The target was a bacterial SCP orthologue domain-containing protein, possibly a single domain of it: MPARLQPADPAAVAAALAHDDRSRAELKLLVKHFLAVLSERAPGASVEVRVPPYAAAQVIPGVRHTRGTPPAVVELDATTWIDLATGRLAWSQAMAEGRVRASGERADLSPHLPLGDAPTTS

The starting binder was a nanobody, numbered sequentially along its chain: QVQLVESGGGLVQAGGSLRLSCAASGSIISSIGVGWYRQAPGKQRELVAAILVYGVTEYADSVKGRFTLSRDNAKNTVYLQMNSLKPEDTAVYYCNVRKGNEYWGQGTQVTVSS

The two are predicted to dock like this:
Amino acid sequence: MPARLQPADPAAVAAALAHDDRSRAELKLLVKHFLAVLSERAPGASVEVRVPPYAAAQVIPGVRHTRGTPPAVVELDATTWIDLATGRLAWSQAMAEGRVRASGERADLSPHLPLGDAPTTS
Amino acid sequence: QVQLVESGGGLVQAGGSLRLSCAASGSIISSIGVGWYRQAPGKQRELVAAILVYGVTEYADSVKGRFTLSRDNAKNTVYLQMNSLKPEDTAVYYCNVRKGNEYWGQGTQVTVSS
């Protein structure tokens, strides 16, 4: 099944991004929003992106397997996820600084970053 | 490959203004983060201002209220309007783009005389 996350209202996203000191509700909104954008941009289940405690999603088209292999896991905190998604932080910098924990097959989100405007439904 | 060309630097008297430009090719700047960094002699490169996805802007405390970012999507160019310049703003200013990884321009010198 495709991810059920849906992008949040753009005005709410912009308001939350404008705050320097975000509440837990704002962090949850932003984390879920950007996971939804990634899920729509790159639907699939080859990578599970986990942003505890707020959300997780499986994304990115699958790599062909000859055996049942679990998806790659990318785990990071909300601040790091939002910084990557907005382009404040480069993927290579996040990896070099140990801000992202990857397990399983190598997972490289850089081709999908940053996560700009949500798709329009015109 | 993203390529960046900065321009607009120069010598200006304290209290004056300059507008820096960063023209990008190889990617559309409206979908990526763009920032300005500066480096004074003997100092580390520091963030000055950034414009991120969704139009979020960030400014270093030392430049808030004096510097303004803007973006011209038709020209694929980001501008840094620098007003009320101080001698402390003297530095080489670099454009930076984040598209997964980082990309840097060659820099443009800004010198503010007293």

All structures and effects on binding were computational predictions, not measurements.

## Mutant 1: position 54

The edit was Y to S at position 54, in CDR2. The tyrosine had nestled against target V13, L17, H33 and F34 and hydrogen-bonded to H33. Predicted binding was greatly reduced. No reliable pose emerged, probably because serine was too small to fill this mostly hydrophobic pocket.

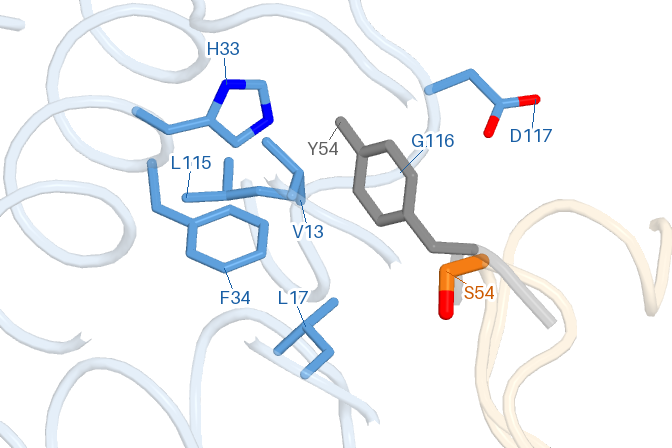
Y (gray) to S (orange) at position 54, overlaid on the earlier pose, with target V13, L17, H33 and F34 (blue). In every panel, a dashed line is a polar contact in that particular model; the text counts only contacts that most of the models share.

## Mutant 2: positions 56 and 100

V to R at position 56 came with G to D at position 100, in CDR3. The valine had touched target L17, and the glycine had made backbone hydrogen bonds with target W91 and L113. The calculation strongly disfavored the pair. The binder's placement became uncertain, and either new charge could have been responsible.

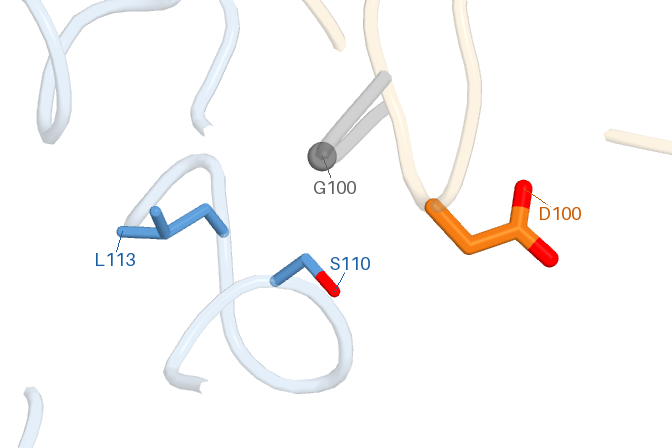
G to D at position 100, overlaid on the earlier pose near target S110 and L113.

## Mutant 3: positions 56 and 98

V to E at position 56, beside target L17, accompanied R to Y at position 98. The arginine had lain against target R88 and A90, hydrogen-bonding to the R88 backbone. The modelled interface deteriorated sharply, leaving no dependable pose. A carboxylate beside leucine and the loss of arginine's hydrogen bond were both plausible costs.

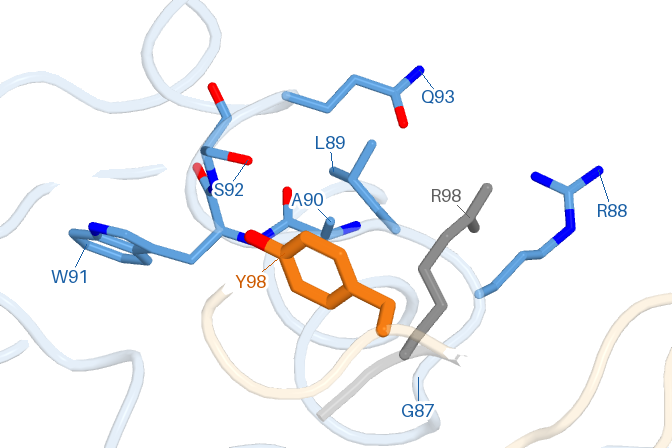
R to Y at position 98, overlaid on the earlier pose near target R88 and A90.

## Mutant 4: position 98

R to D at position 98 altered only the residue meeting target R88 and A90. It was predicted to impair binding severely. The binder could not be placed reliably, perhaps because aspartate lacked both the reach and the hydrogen-bond donors to engage the target backbone.

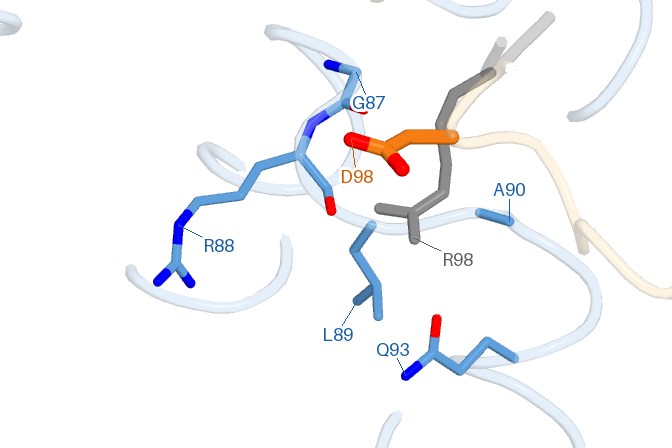
R to D at position 98, overlaid on the earlier pose near target G87, R88 and A90.

## Mutant 5: positions 33 and 52

G to N at position 33, in CDR1, joined L to R at position 52. The glycine had grazed target T86 and P114, while the leucine had rested on target T86 and R88. Predicted binding was reduced. The pose was uncertain, so repulsion between the new arginine and target R88 was only a possible explanation.

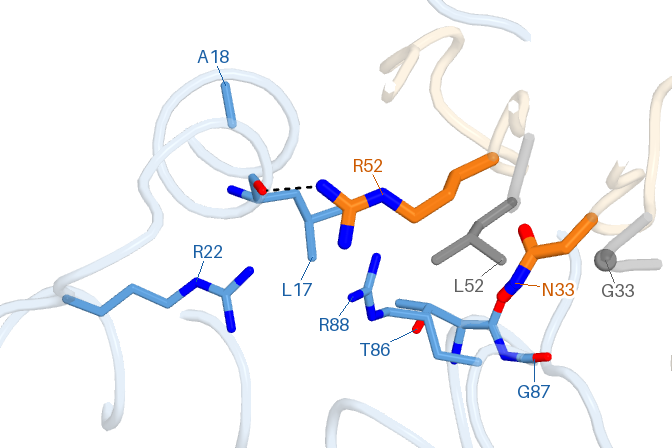
L to R at position 52 and G to N at position 33, with target T86, G87 and R88.

## Mutant 6: positions 54 and 101

Y to D at position 54 replaced the ring in the target's pocket, and N to T at position 101 replaced a hydrogen-bond partner of target S92. Together they were predicted to diminish binding greatly. No trustworthy pose remained. Burying aspartate would likely be costly, although the threonine's effect was not separated.

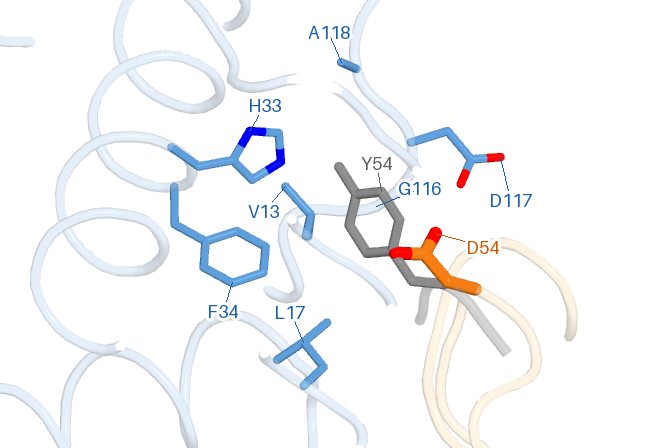
Y to D at position 54, overlaid on the earlier pose near target V13, L17, H33 and F34.

## Mutant 7: positions 52 and 100

The edits were L to S at position 52, against target T86 and R88, and G to L at position 100, along the backbone of target W91 and L113. The modelled interface deteriorated badly, with no clear pose. Serine may have given up packing, or leucine may have crowded the backbone pairing.

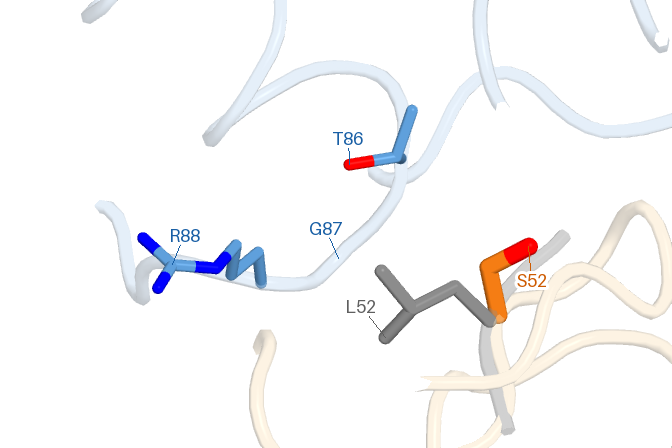
L to S at position 52, overlaid on the earlier pose near target T86, G87 and R88.

## Mutant 8: position 28

I to T at position 28 changed a CDR1 residue with no consistent target contact. Predicted binding was essentially unchanged, and the starting design remained the running best. Threonine also stayed clear of the target, which probably explained the indifference.

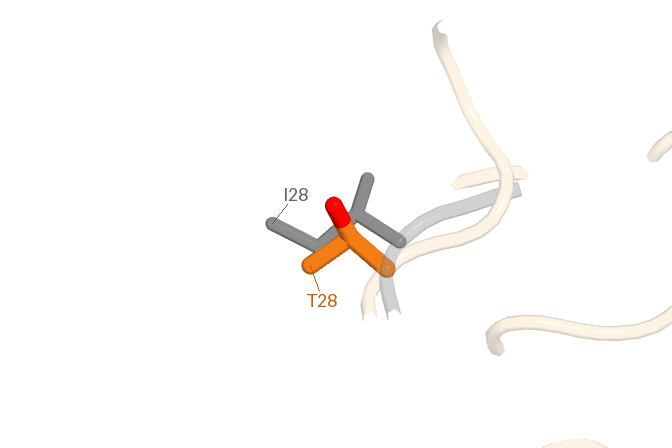
I to T at position 28, with no target residue close enough to draw.

## Mutant 9: positions 100 and 101

G to R at position 100 and N to S at position 101 changed neighbors that had hydrogen-bonded to target W91, L113 and S92. The calculation heavily disfavored this mutant. It yielded no reliable pose, suggesting that one or both edits disturbed the fit of CDR3.

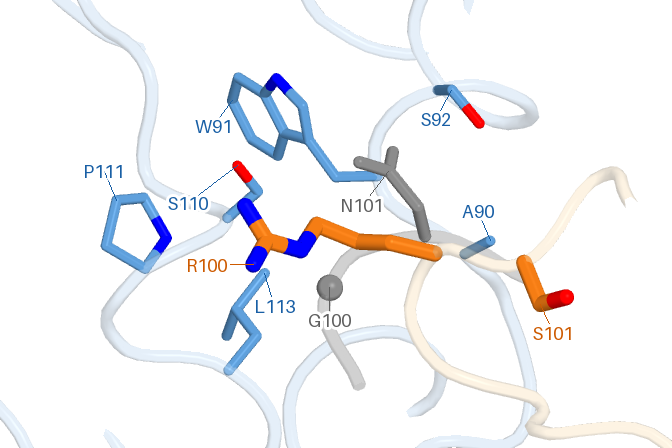
G to R at position 100 and N to S at position 101, overlaid on the earlier pose near target W91, S92 and L113.

## Mutant 10: position 33

G to Y at position 33 put a large ring where glycine had only brushed target T86 and P114. Predicted binding was greatly improved, and this mutant became the running best. The tyrosine lay against target G87 and R88, apparently filling unused space. Aromatic rings often pack well on exposed backbone and alongside arginine.

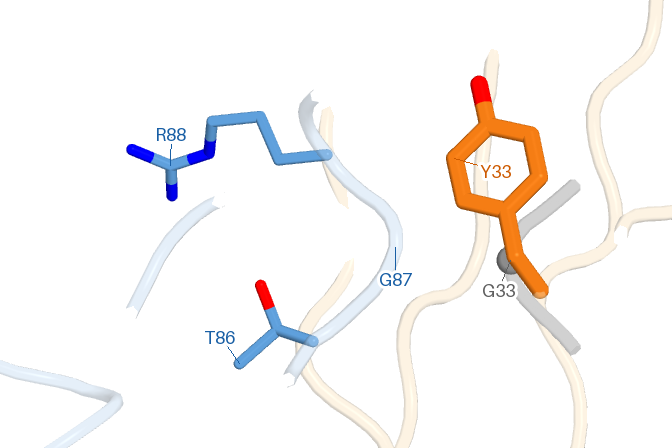
G to Y at position 33, with target T86, G87 and R88.

## Mutant 11: position 100

G to R at position 100 was made alone, at a glycine that now shared a backbone hydrogen bond with target L113. The edit was predicted to impair binding. Arginine kept that bond and added packing against target P111, so the contacts did not explain the loss. Glycine's conformational freedom may have mattered.

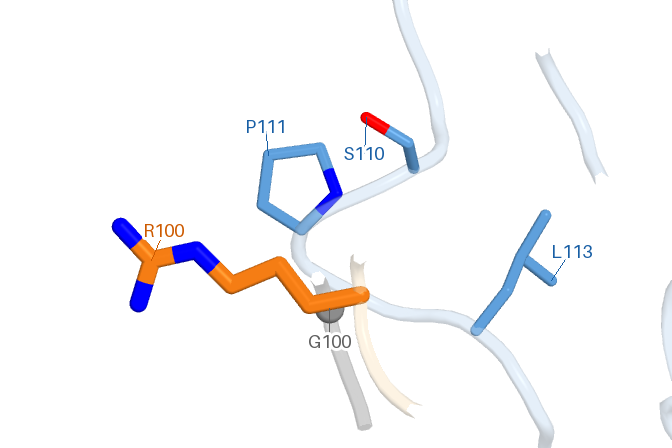
G to R at position 100, with target S110, P111 and L113.

## Mutant 12: position 33

Y to F at position 33 removed the hydroxyl from the ring lying on target G87 and R88. The modelled interface deteriorated. Phenylalanine touched the same residues, so the hydroxyl seemed to help, although no specific contact showed how.

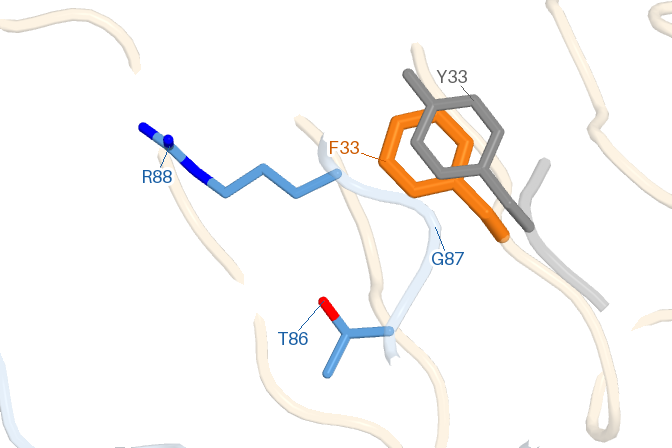
Y to F at position 33, with target T86, G87 and R88.

## Mutant 13: positions 54 and 100

Y to W at position 54 was paired with G to T at position 100. The tyrosine had occupied its pocket, now also touching target P10, and the glycine had bonded to the target L113 backbone. Predicted binding was sharply reduced, and the pose became unreliable. Extra bulk at either site could have been the cause.

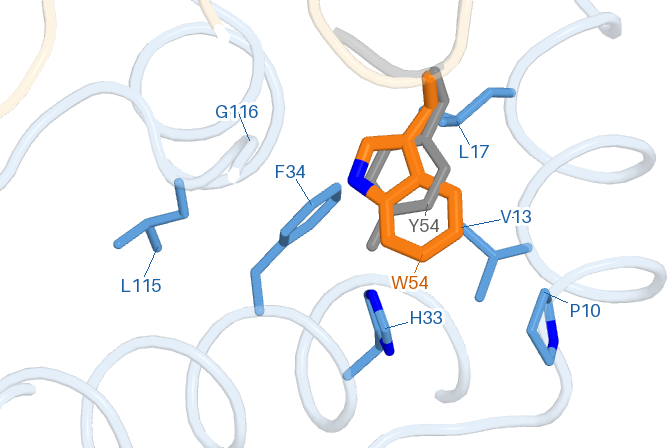
Y to W at position 54, with target P10, V13, L17, H33 and F34.

## Mutant 14: positions 28 and 32

I to T at position 28, away from the target, came with I to L at position 32, which had only skimmed target P114 in the running best. The pair was predicted to boost binding, and both edits were carried forward. Leucine settled against target P114, and binder V53 gained contact with target F34. Leucine's different branching was the likelier cause, since threonine still made no lasting contact and had been neutral alone earlier, but the leucine was never tested separately.

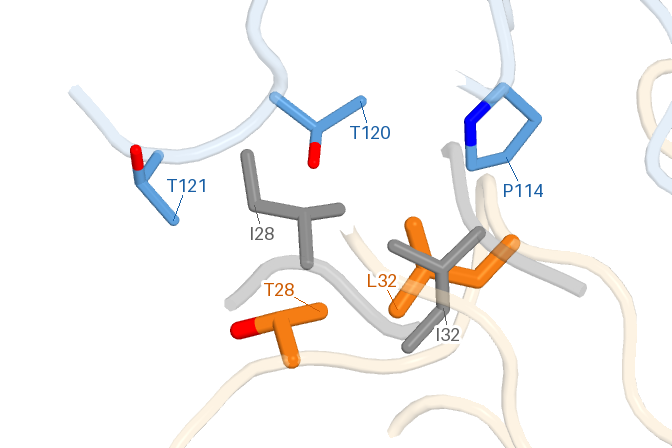
I to L at position 32 and I to T at position 28, with target P114, T120 and T121.

## Mutant 15: positions 32 and 54

L to V at position 32 shortened the side chain on target P114. Y to S at position 54 removed the pocket ring, whose contacts now extended to target G116 and D117. The calculation strongly disfavored the combination, giving no dependable pose. Serine alone had already been very damaging, so valine's share was unclear.

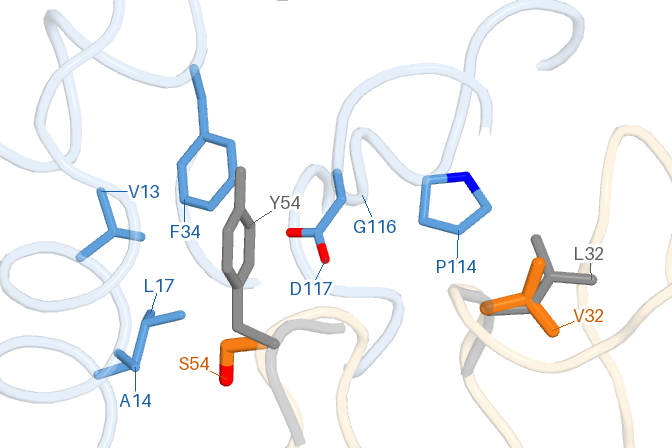
Y to S at position 54 and L to V at position 32, overlaid on the earlier pose near target L17, F34 and P114.

## Mutant 16: position 57

T to I at position 57 changed a CDR2 residue without a stable target contact. Predicted binding stayed about the same, and the edit was not kept. Isoleucine likewise found no partner, so its added hydrophobic surface presumably went unused.

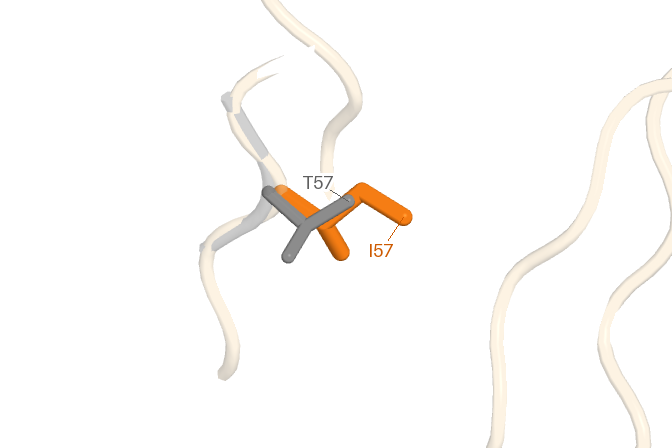
T to I at position 57, with no target residue near enough to show.

## Mutant 17: position 54

Y to F at position 54 kept the pocket ring but removed the hydroxyl of a residue hydrogen-bonded to target H33. Predicted binding was greatly reduced. Phenylalanine still touched target V13, L17, H33 and F34, but lost the hydrogen bond and the contacts with target P10, G116 and D117. The pocket apparently needed a polar anchor as well as a ring.

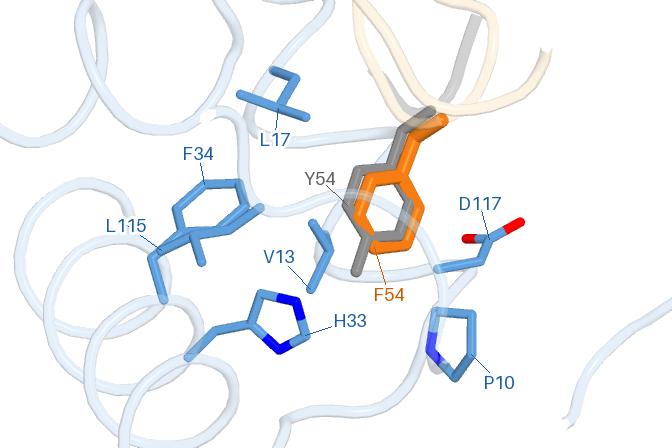
Y to F at position 54, with target V13, L17, H33 and F34.

## Mutant 18: positions 52 and 98

L to F at position 52, against target T86, accompanied R to H at position 98, where arginine had hydrogen-bonded to the backbone of target G87 and R88. The modelled interface deteriorated severely.

Phenylalanine touched target T86 and R88. Histidine contacted target G87 and A90, keeping the G87 hydrogen bond but losing the one to R88. Binder G100 regained its backbone bond to target W91, whereas binder V53 lost its backbone bond to target T86 and its packing against target F34 and P114. Either edit may have shifted the binder enough to loosen CDR2.

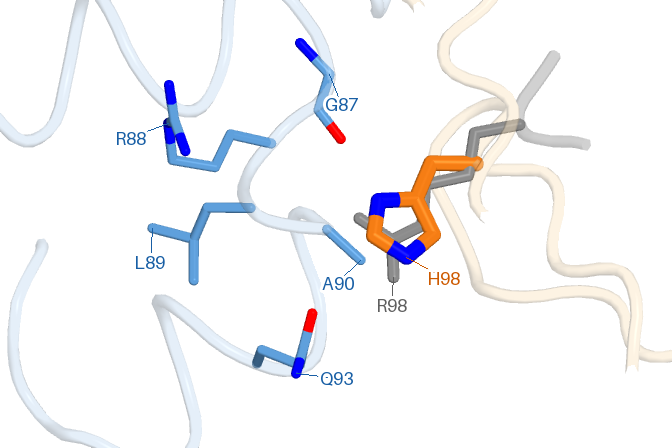
R to H at position 98, with target G87, R88 and A90.

## What the predictions favored

The overall best was mutant 14, carrying I to T at position 28, I to L at position 32 and G to Y at position 33. Its predicted binding was greatly improved over the start, with moderate confidence in the modelled interface.

Its sequence was: QVQLVESGGGLVQAGGSLRLSCAASGSTISSLYVGWYRQAPGKQRELVAAILVYGVTEYADSVKGRFTLSRDNAKNTVYLQMNSLKPEDTAVYYCNVRKGNEYWGQGTQVTVSS

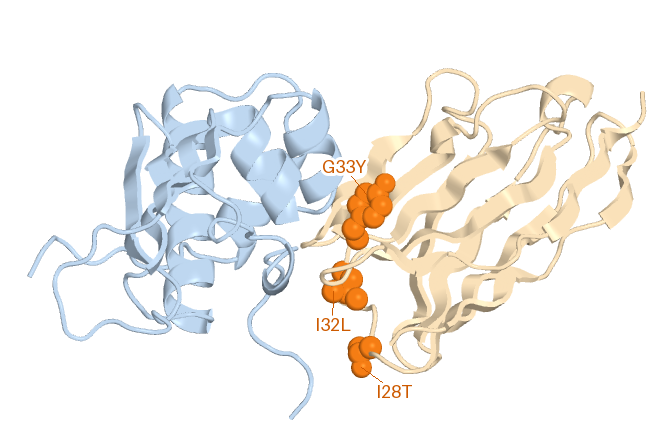
The final complex, with the target pale blue, the binder pale orange and the changed side chains as orange spheres.

In CDR2, the predictions favored tyrosine at position 54, with its ring among target V13, L17 and F34 and a hydrogen bond to target H33. Around it, the best design kept hydrophobic L52, V53 and V56, plus a salt bridge from E58 to target R88. In CDR1, they favored tyrosine at position 33 against target G87 and R88, and probably leucine at position 32 against target P114. In CDR3, they favored arginine at position 98 and glycine at position 100, both hydrogen-bonded to the target backbone.

The predictions argued against removing the hydroxyl from binder Y33 or Y54, shrinking position 54, making position 98 acidic or adding a side chain at position 100. Replacements at positions 52, 56 and 101 were disfavored only in paired edits, so their individual tolerances remained unknown. Single edits away from the target, at positions 28 and 57, left predicted binding about unchanged.